# Antibody variants against the anti-sigma F factor antagonist

Target, the anti-sigma F factor antagonist from Bacillota: MNLDFKSDKDKLYVKIEGELDLSVATSFRATLEEKIDVNQARHLILDFSQVSFIDSSGLGVILGRYKRLKEIGGTVQIIGVNEQIEKILELSGLSRIMDIRKQADKVFRGTSY

Starting antibody Fv: VH: QVQLQESGPGLVKPSETLSLTCTVSGFSISLDTWHWVRQAPGKGLEWLGVILDEETALYNTPFTSRLTISVDTSKNQFSLKLSSVTAADTAVYYCARFLDDGTFHWGQGTLVTVSS VL: EIVLTQSPDFQSVTPKEKVTITCRASQSLRKALHWYQQKPDQSPKLLIKHASELESGIPSRFSGSGSGTDFTLTINSLEAEDAATYYCQQGLILPLTFGQGTKLEIK

Here is the predicted structure of the unmutated complex.
Amino acid sequence: MNLDFKSDKDKLYVKIEGELDLSVATSFRATLEEKIDVNQARHLILDFSQVSFIDSSGLGVILGRYKRLKEIGGTVQIIGVNEQIEKILELSGLSRIMDIRKQADKVFRGTSY
Amino acid sequence: QVQLQESGPGLVKPSETLSLTCTVSGFSISLDTWHWVRQAPGKGLEWLGVILDEETALYNTPFTSRLTISVDTSKNQFSLKLSSVTAADTAVYYCARFLDDGTFHWGQGTLVTVSS
Amino acid sequence: EIVLTQSPDFQSVTPKEKVTITCRASQSLRKALHWYQQKPDQSPKLLIKHASELESGIPSRFSGSGSGTDFTLTINSLEAEDAATYYCQQGLILPLTFGQGTKLEIK
């Protein structure tokens, strides 16, 4: 699992590559918490364009960040999902509480913040 | 230490509403997600639903018309109401915290018997 | 909905023997499969997470293996205290589902 971060004011963009499962859940949570803190982020944008798999461990980390940010009026958005991942996120209920889009943002295509 | 404790009436008459409360200590209920699971006597475990936040709950399909899960952040509690109960709803009811490793931390469980 | 089928439903076992319990999923879970132990009048206790990762505090005689659709829980030298019902749980999608259980009794 590889993570790339870009910050724009109170928005934190995270590009994720690989699988989000138990093998990475602890480090994924710790890194997200650190980056949210140091950037004082209120809006987390997770770019799933390179995510190949997610299970309940990965979902749990995202839900925890959702609840943390919601307490301070913030949001979580997931972008760049493929059809398989979109189905998993829909069946897991995340589409009921956060914005999930197939289109990726251009933030990581040579743009720095 | 995080602890979950179910409470409510152990006996409910058919057609009435089963109502349970889970009290959480050692952790803020406004964090993580909170679930209900039940187990009929001698049977397996059945996931009922989850409360994601004060406005959003998700329910297992057979229960969508009868089940309400809610949260009271000021009391650090979440609750289950199951309407129109029958003997088939007799079970041990567990509240559970969903952990970031995809597993549950379980409450003690409480038996609810539906009997006339 | 993902269906989990355990085998066997029941097994009477002698202490010190090796016990194998299987769980088959109706679709690939990759490694998103967990094992619980439940003793009478107790809540489920996590043994194995992510198919093969032993939970802290669980004796090393317990192990898990498998991926995809076929998973195995092994107890390598059964002790009397291991008499319980064992459940697999899929950790991939809602609704979260459990196997029907495998009851182990001591001869």

The site centres on the target helix from Ser56 to Glu71, flanked by Glu19, Leu22, Arg29, Phe53 and the stretch from Leu91 to Ile97. Target residues carry no prefix, while H: and L: mark the antibody's heavy and light chains, each numbered sequentially.

All structures and binding effects here come from computation rather than measurement. Each candidate is built on and compared with the template, the best design so far.

## The heavy-chain loops and their light-chain neighbours

Problem: What does H:p.Ser30Glu/H:p.Asp100Ser do to the starting design?

Solution: It is predicted to be severely damaging. In the template, H:Ser30 hydrogen-bonds to Glu71 and H:Asp100 forms a salt bridge with Arg29. The candidate cannot be placed reliably, so repulsion from Glu71 and loss of the bridge are only plausible causes.

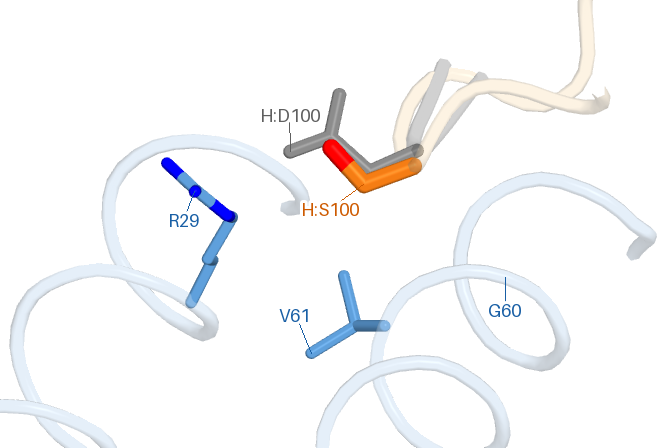
H:p.Asp100Ser near Arg29, Gly60 and Val61, with the old side chain gray, the new one orange and target residues blue. Only one of the repeated predictions is pictured each time, with dashes for its possible hydrogen bonds; a bond that most other predictions lack is treated as absent in the text.

Problem: How does H:p.Asp100Glu/L:p.Gly91Ala fare?

Solution: Computed binding goes up, and this becomes the template. H:Glu100 keeps the Arg29 salt bridge, adds another to Arg65 and rests against Gly60. L:Ala91 retains part of glycine's backbone hydrogen bonding to Ser56. Glutamate's longer reach may explain the gain, though neither change is tested alone.

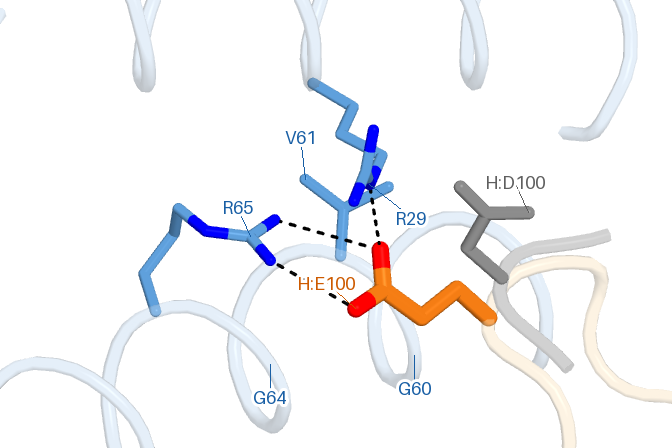
H:p.Asp100Glu with Arg29, Gly60 and Arg65.

Problem: What follows from H:p.Leu52Thr/L:p.His34Ala?

Solution: The candidate is expected to be a much weaker binder, and its binding geometry is uncertain. H:Leu52 lies against Gly93 and Ile97 and bonds to Lys67 through its backbone, whereas L:His34 only grazes Ser56. Smaller, polar threonine may cover that nonpolar patch poorly, or alanine may leave a cavity.

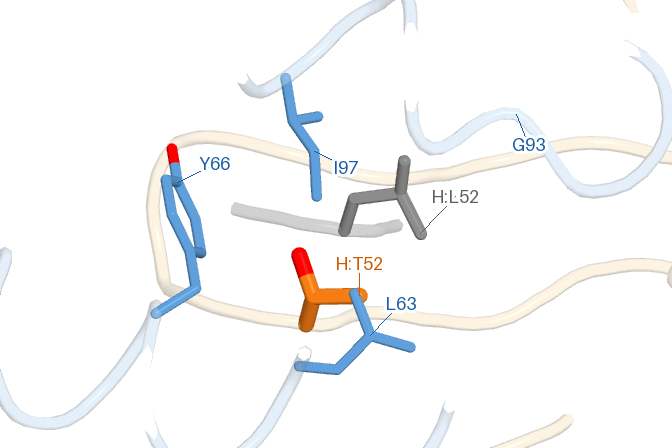
H:p.Leu52Thr among Leu63, Tyr66, Gly93 and Ile97.

## The flanks of the site

Problem: Does H:p.Ile29Leu/L:p.Leu92Arg help or hurt?

Solution: It is expected to hurt. Either residue at H:29 just brushes Lys67. L:Arg92 keeps the Phe53 contact, adding Asp55 and a backbone hydrogen bond with Ser56. Losses elsewhere may outweigh this: H:Leu31 leaves Lys67, H:Leu52 leaves Ile97 and H:Gly102 loses its bond to Ser56.

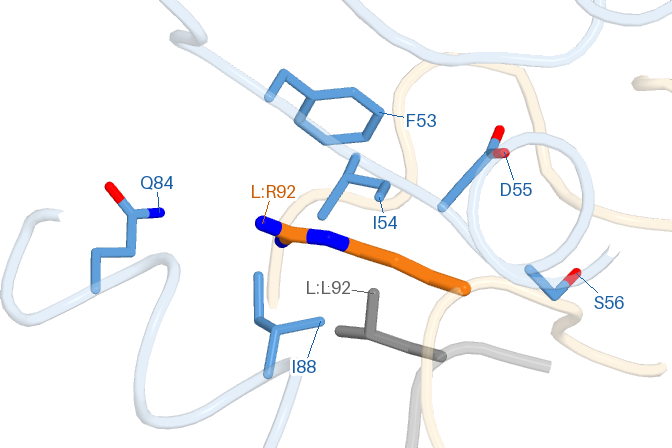
L:p.Leu92Arg beside Phe53, Asp55 and Ser56.

Problem: What is the effect of H:p.Asp32Thr/H:p.Glu54Asp?

Solution: The predicted effect is strongly negative, and no dependable complex emerges. H:Asp32 bonds to Lys67 through its backbone, and H:Glu54 scarcely reaches Lys70. These contacts do not explain so large a drop, although branched threonine might distort the loop.

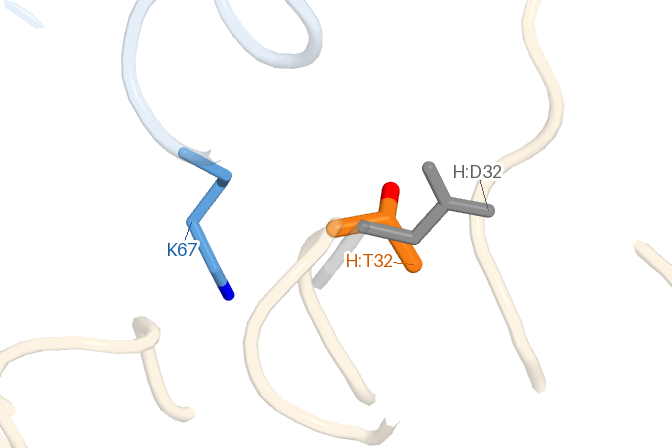
H:p.Asp32Thr near Lys67, overlaid on the template's pose.

Problem: How does H:p.Asp101Gln/L:p.Glu53Ile compare with the template?

Solution: It is predicted to be tolerated, without gain, so the template stays. H:Gln101 trades a backbone bond to Ser57 for contact with Leu22, while L:Ile53 largely withdraws from Leu22. These shifts may offset each other.

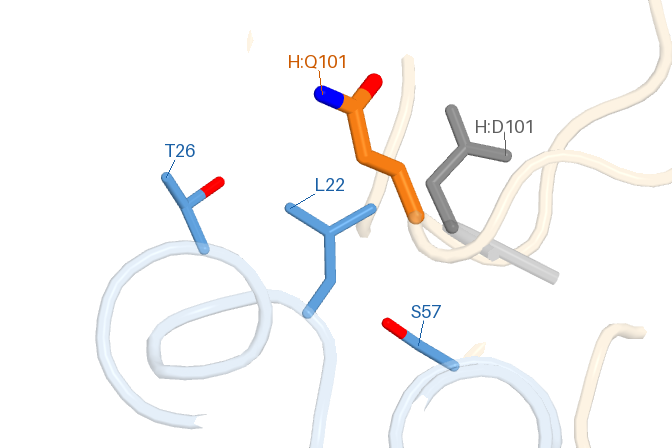
H:p.Asp101Gln with Leu22, Thr26 and Ser57.

Problem: What happens with H:p.Asp53Asn/L:p.Arg30Lys?

Solution: Computed binding holds about level, and neither change is kept. H:Asn53 gives up the salt bridge to Lys70 but still touches it and hydrogen-bonds to Tyr66, suggesting that the charge is dispensable. L:Lys30 preserves arginine's contacts with Glu19 and Phe53.

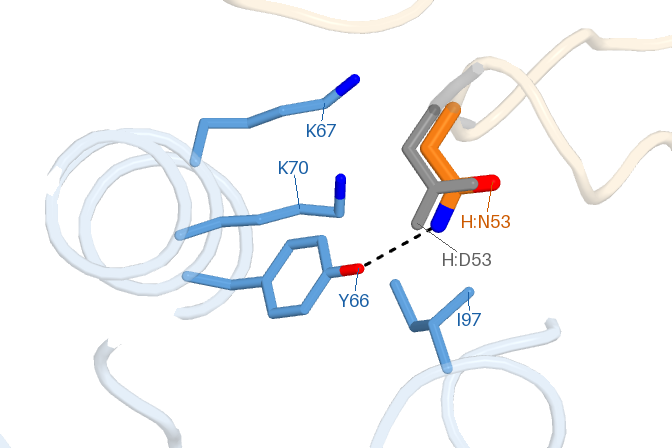
H:p.Asp53Asn beside Tyr66, Lys67 and Lys70.

Problem: What does H:p.Ile29Val do?

Solution: Its predicted effect is neutral, leaving the template in place. Both side chains hardly meet Lys67, so trimming a methyl group probably removes little from the interface.

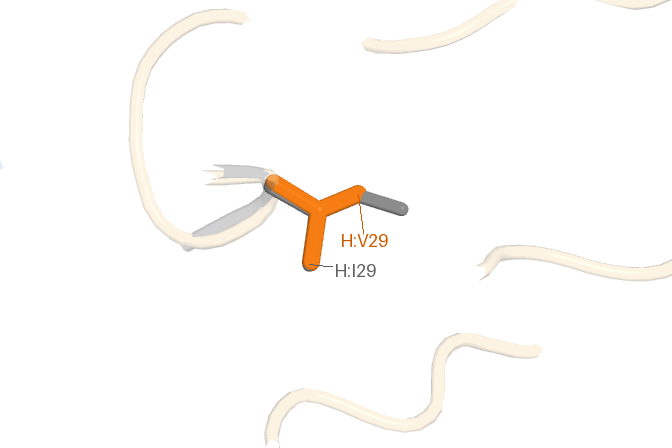
H:p.Ile29Val, with no target residue near enough to draw.

Problem: How does L:p.Arg30Lys fare alone?

Solution: It is predicted to be tolerated but is not adopted. Lysine, like arginine, pairs with Glu19 and lies against Phe53. A positive charge on a long, flexible side chain appears sufficient.

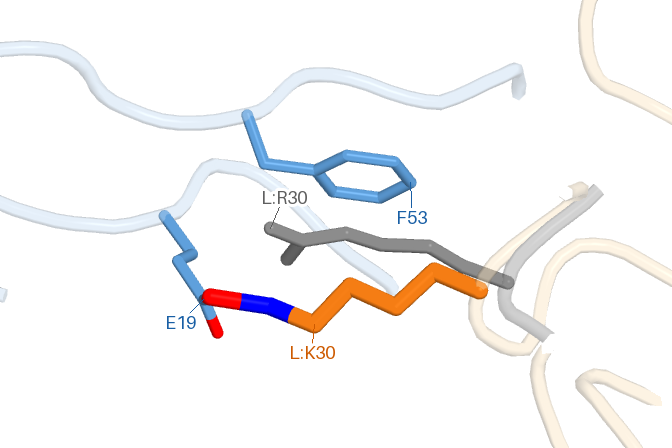
L:p.Arg30Lys with Glu19 and Phe53.

## Both ends of the central helix

Problem: What follows from H:p.Asp53Leu/H:p.Gly102His?

Solution: Computed binding goes down sharply, with no trustworthy placement on the target. Leucine cannot reproduce the polar bonds from H:Asp53 to Tyr66 and Lys70. Histidine may crowd the spot where the H:Gly102 backbone bonds to Ser56. Either could be responsible.

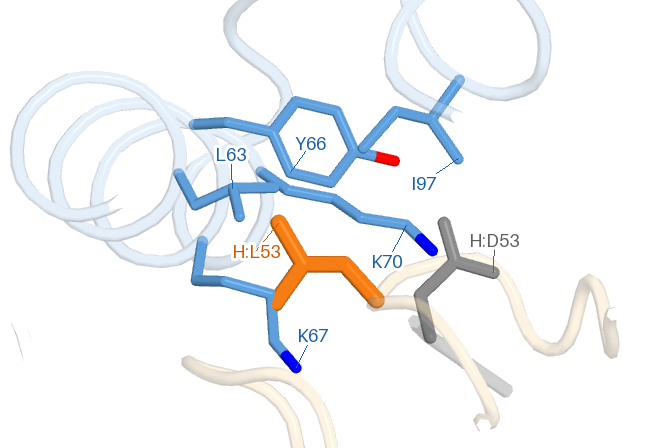
H:p.Asp53Leu near Tyr66, Lys67 and Lys70, overlaid on the template's pose.

Problem: What is the effect of H:p.Ser28Asn?

Solution: The candidate is expected to bind about equally well, and the template stands. Neither residue engages the target consistently. Some contacts lapse elsewhere, including H:Thr33 with Leu63, at no apparent cost.

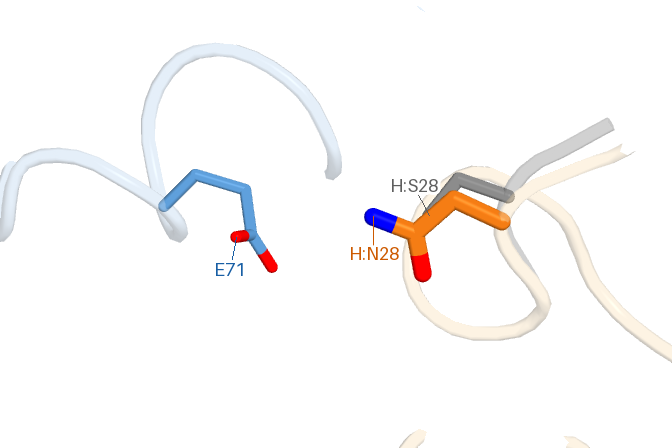
H:p.Ser28Asn with Glu71.

Problem: Does H:p.Gly102Tyr/L:p.His50Val help or hurt?

Solution: It is expected to hurt greatly. H:Tyr102 presses against Leu22, Ser56 and Ser57 but loses glycine's backbone bond to Ser56. L:Val50 still meets Leu22 but lacks histidine's hydrogen bond to Ser57, and H:Asp101 also loses its bond there. Added bulk seems a poor exchange for a close polar fit around these serines.

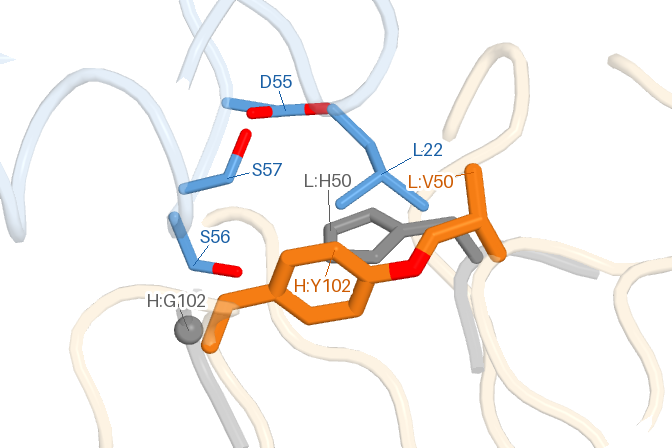
H:p.Gly102Tyr/L:p.His50Val around Leu22, Asp55, Ser56 and Ser57.

Problem: What happens with H:p.Asp32Ala?

Solution: The change is predicted to be advantageous and enters the template. Alanine keeps the backbone bond to Lys67, while H:Leu31 gains contact with Glu71 and H:Phe98 with Gly60, although some hydrogen bonds to Ser56 and Ser57 disappear. A small, uncharged side chain may let the loops settle closer. Threonine is also uncharged, so its earlier result hints that shape matters, though it came with another change.

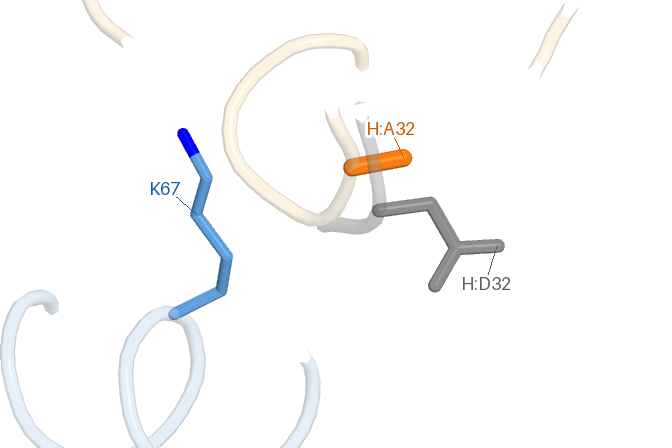
H:p.Asp32Ala beside Lys67.

## The CDR-H3 and CDR-H2 loops

Problem: How does H:p.Glu100Tyr/H:p.Asp101Ser compare with the template?

Solution: This candidate is expected to be a weaker binder. H:Tyr100 spreads over Ala25, Arg29, Gly60 and Val61 but forfeits the salt bridges to Arg29 and Arg65. H:Ser101, like aspartate, only skims Leu22 and Ser57. Packing probably cannot replace the charge pairing, and the H:Gly102 bond to Ser56 is lost too.

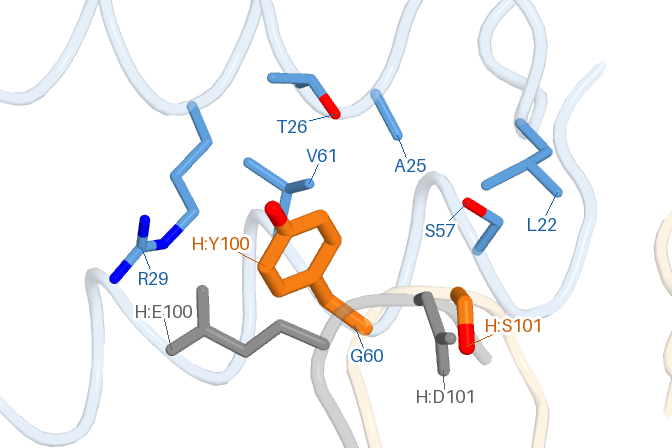
H:p.Glu100Tyr/H:p.Asp101Ser with Ala25, Arg29, Ser57, Gly60 and Val61.

Problem: What does H:p.Asp101Tyr/L:p.Leu94Val do?

Solution: Computed binding goes down. H:Tyr101 reaches Ala25 and Thr26 and makes a backbone bond to Ser57. The shorter L:Val94, however, loses leucine's backbone bond with Leu91 and its close fit against Ser92. That loss may contribute, as may H:Gly102 releasing Ser56.

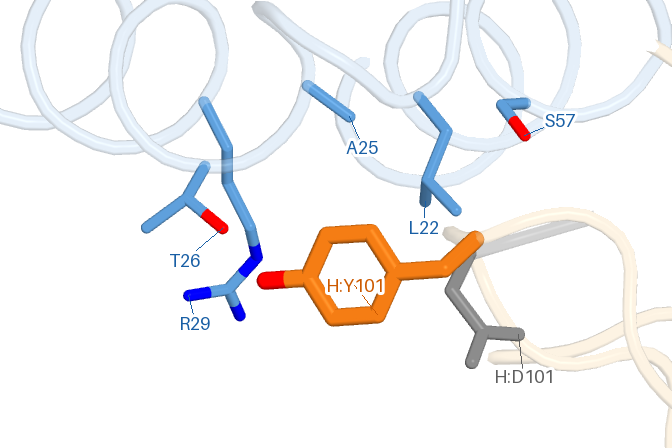
H:p.Asp101Tyr near Ala25, Thr26 and Ser57.

Problem: How does H:p.Ile29Val/H:p.Glu54Pro fare?

Solution: The predicted effect is positive, and both changes are kept. H:Val29 makes no lasting contact, and H:Pro54 merely grazes Lys70. Neighbouring H:Asp53 now nestles against Tyr66 and Lys70 and gains a salt bridge to Lys67, while H:Ala32 loses its backbone bond there. Since valine alone is neutral on an earlier template, proline is the likelier contributor, perhaps by stiffening the loop.

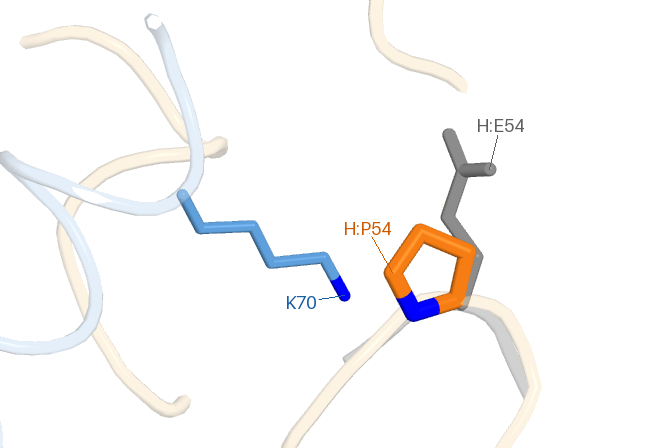
H:p.Glu54Pro beside Lys70.

## The interface as a whole

The best design overall: VH: QVQLQESGPGLVKPSETLSLTCTVSGFSVSLATWHWVRQAPGKGLEWLGVILDPETALYNTPFTSRLTISVDTSKNQFSLKLSSVTAADTAVYYCARFLEDGTFHWGQGTLVTVSS VL: EIVLTQSPDFQSVTPKEKVTITCRASQSLRKALHWYQQKPDQSPKLLIKHASELESGIPSRFSGSGSGTDFTLTINSLEAEDAATYYCQQALILPLTFGQGTKLEIK

It carries H:p.Ile29Val/H:p.Asp32Ala/H:p.Glu54Pro/H:p.Asp100Glu/L:p.Gly91Ala and is expected to be a much stronger binder than the start, with a confidently modelled interface.

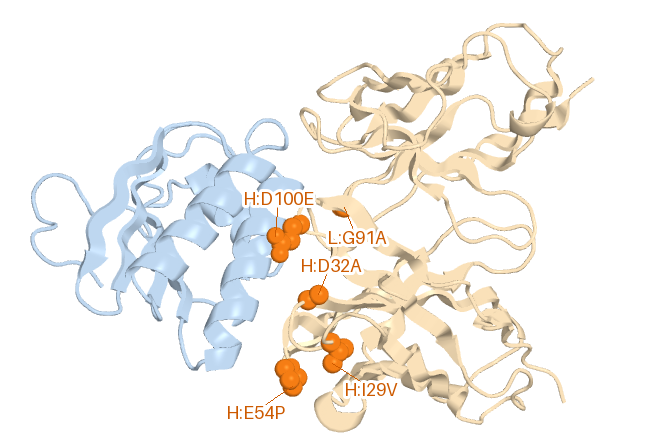
The final complex, with the target pale blue, the antibody pale orange and side chains that differ from the start as orange spheres.

The predictions favor polar partners for the target's charged patches: glutamate at H:100 for Arg29 and Arg65, aspartate or asparagine at H:53 beside Tyr66 and Lys70, and arginine or lysine at L:30 for Glu19. They also favor keeping nonpolar packing from H:Leu31, H:Leu52, H:Phe98, L:Leu92 and L:Leu94. In the supporting loop positions, they prefer alanine at H:32 and probably proline at H:54 and glycine at H:102.

On the evidence of paired changes, the predictions argue against removing the H:100 charge, adding bulk at H:102, shortening H:Leu52 or L:Leu94, placing an acid at H:30 opposite Glu71, or making H:53 or L:50 purely hydrophobic.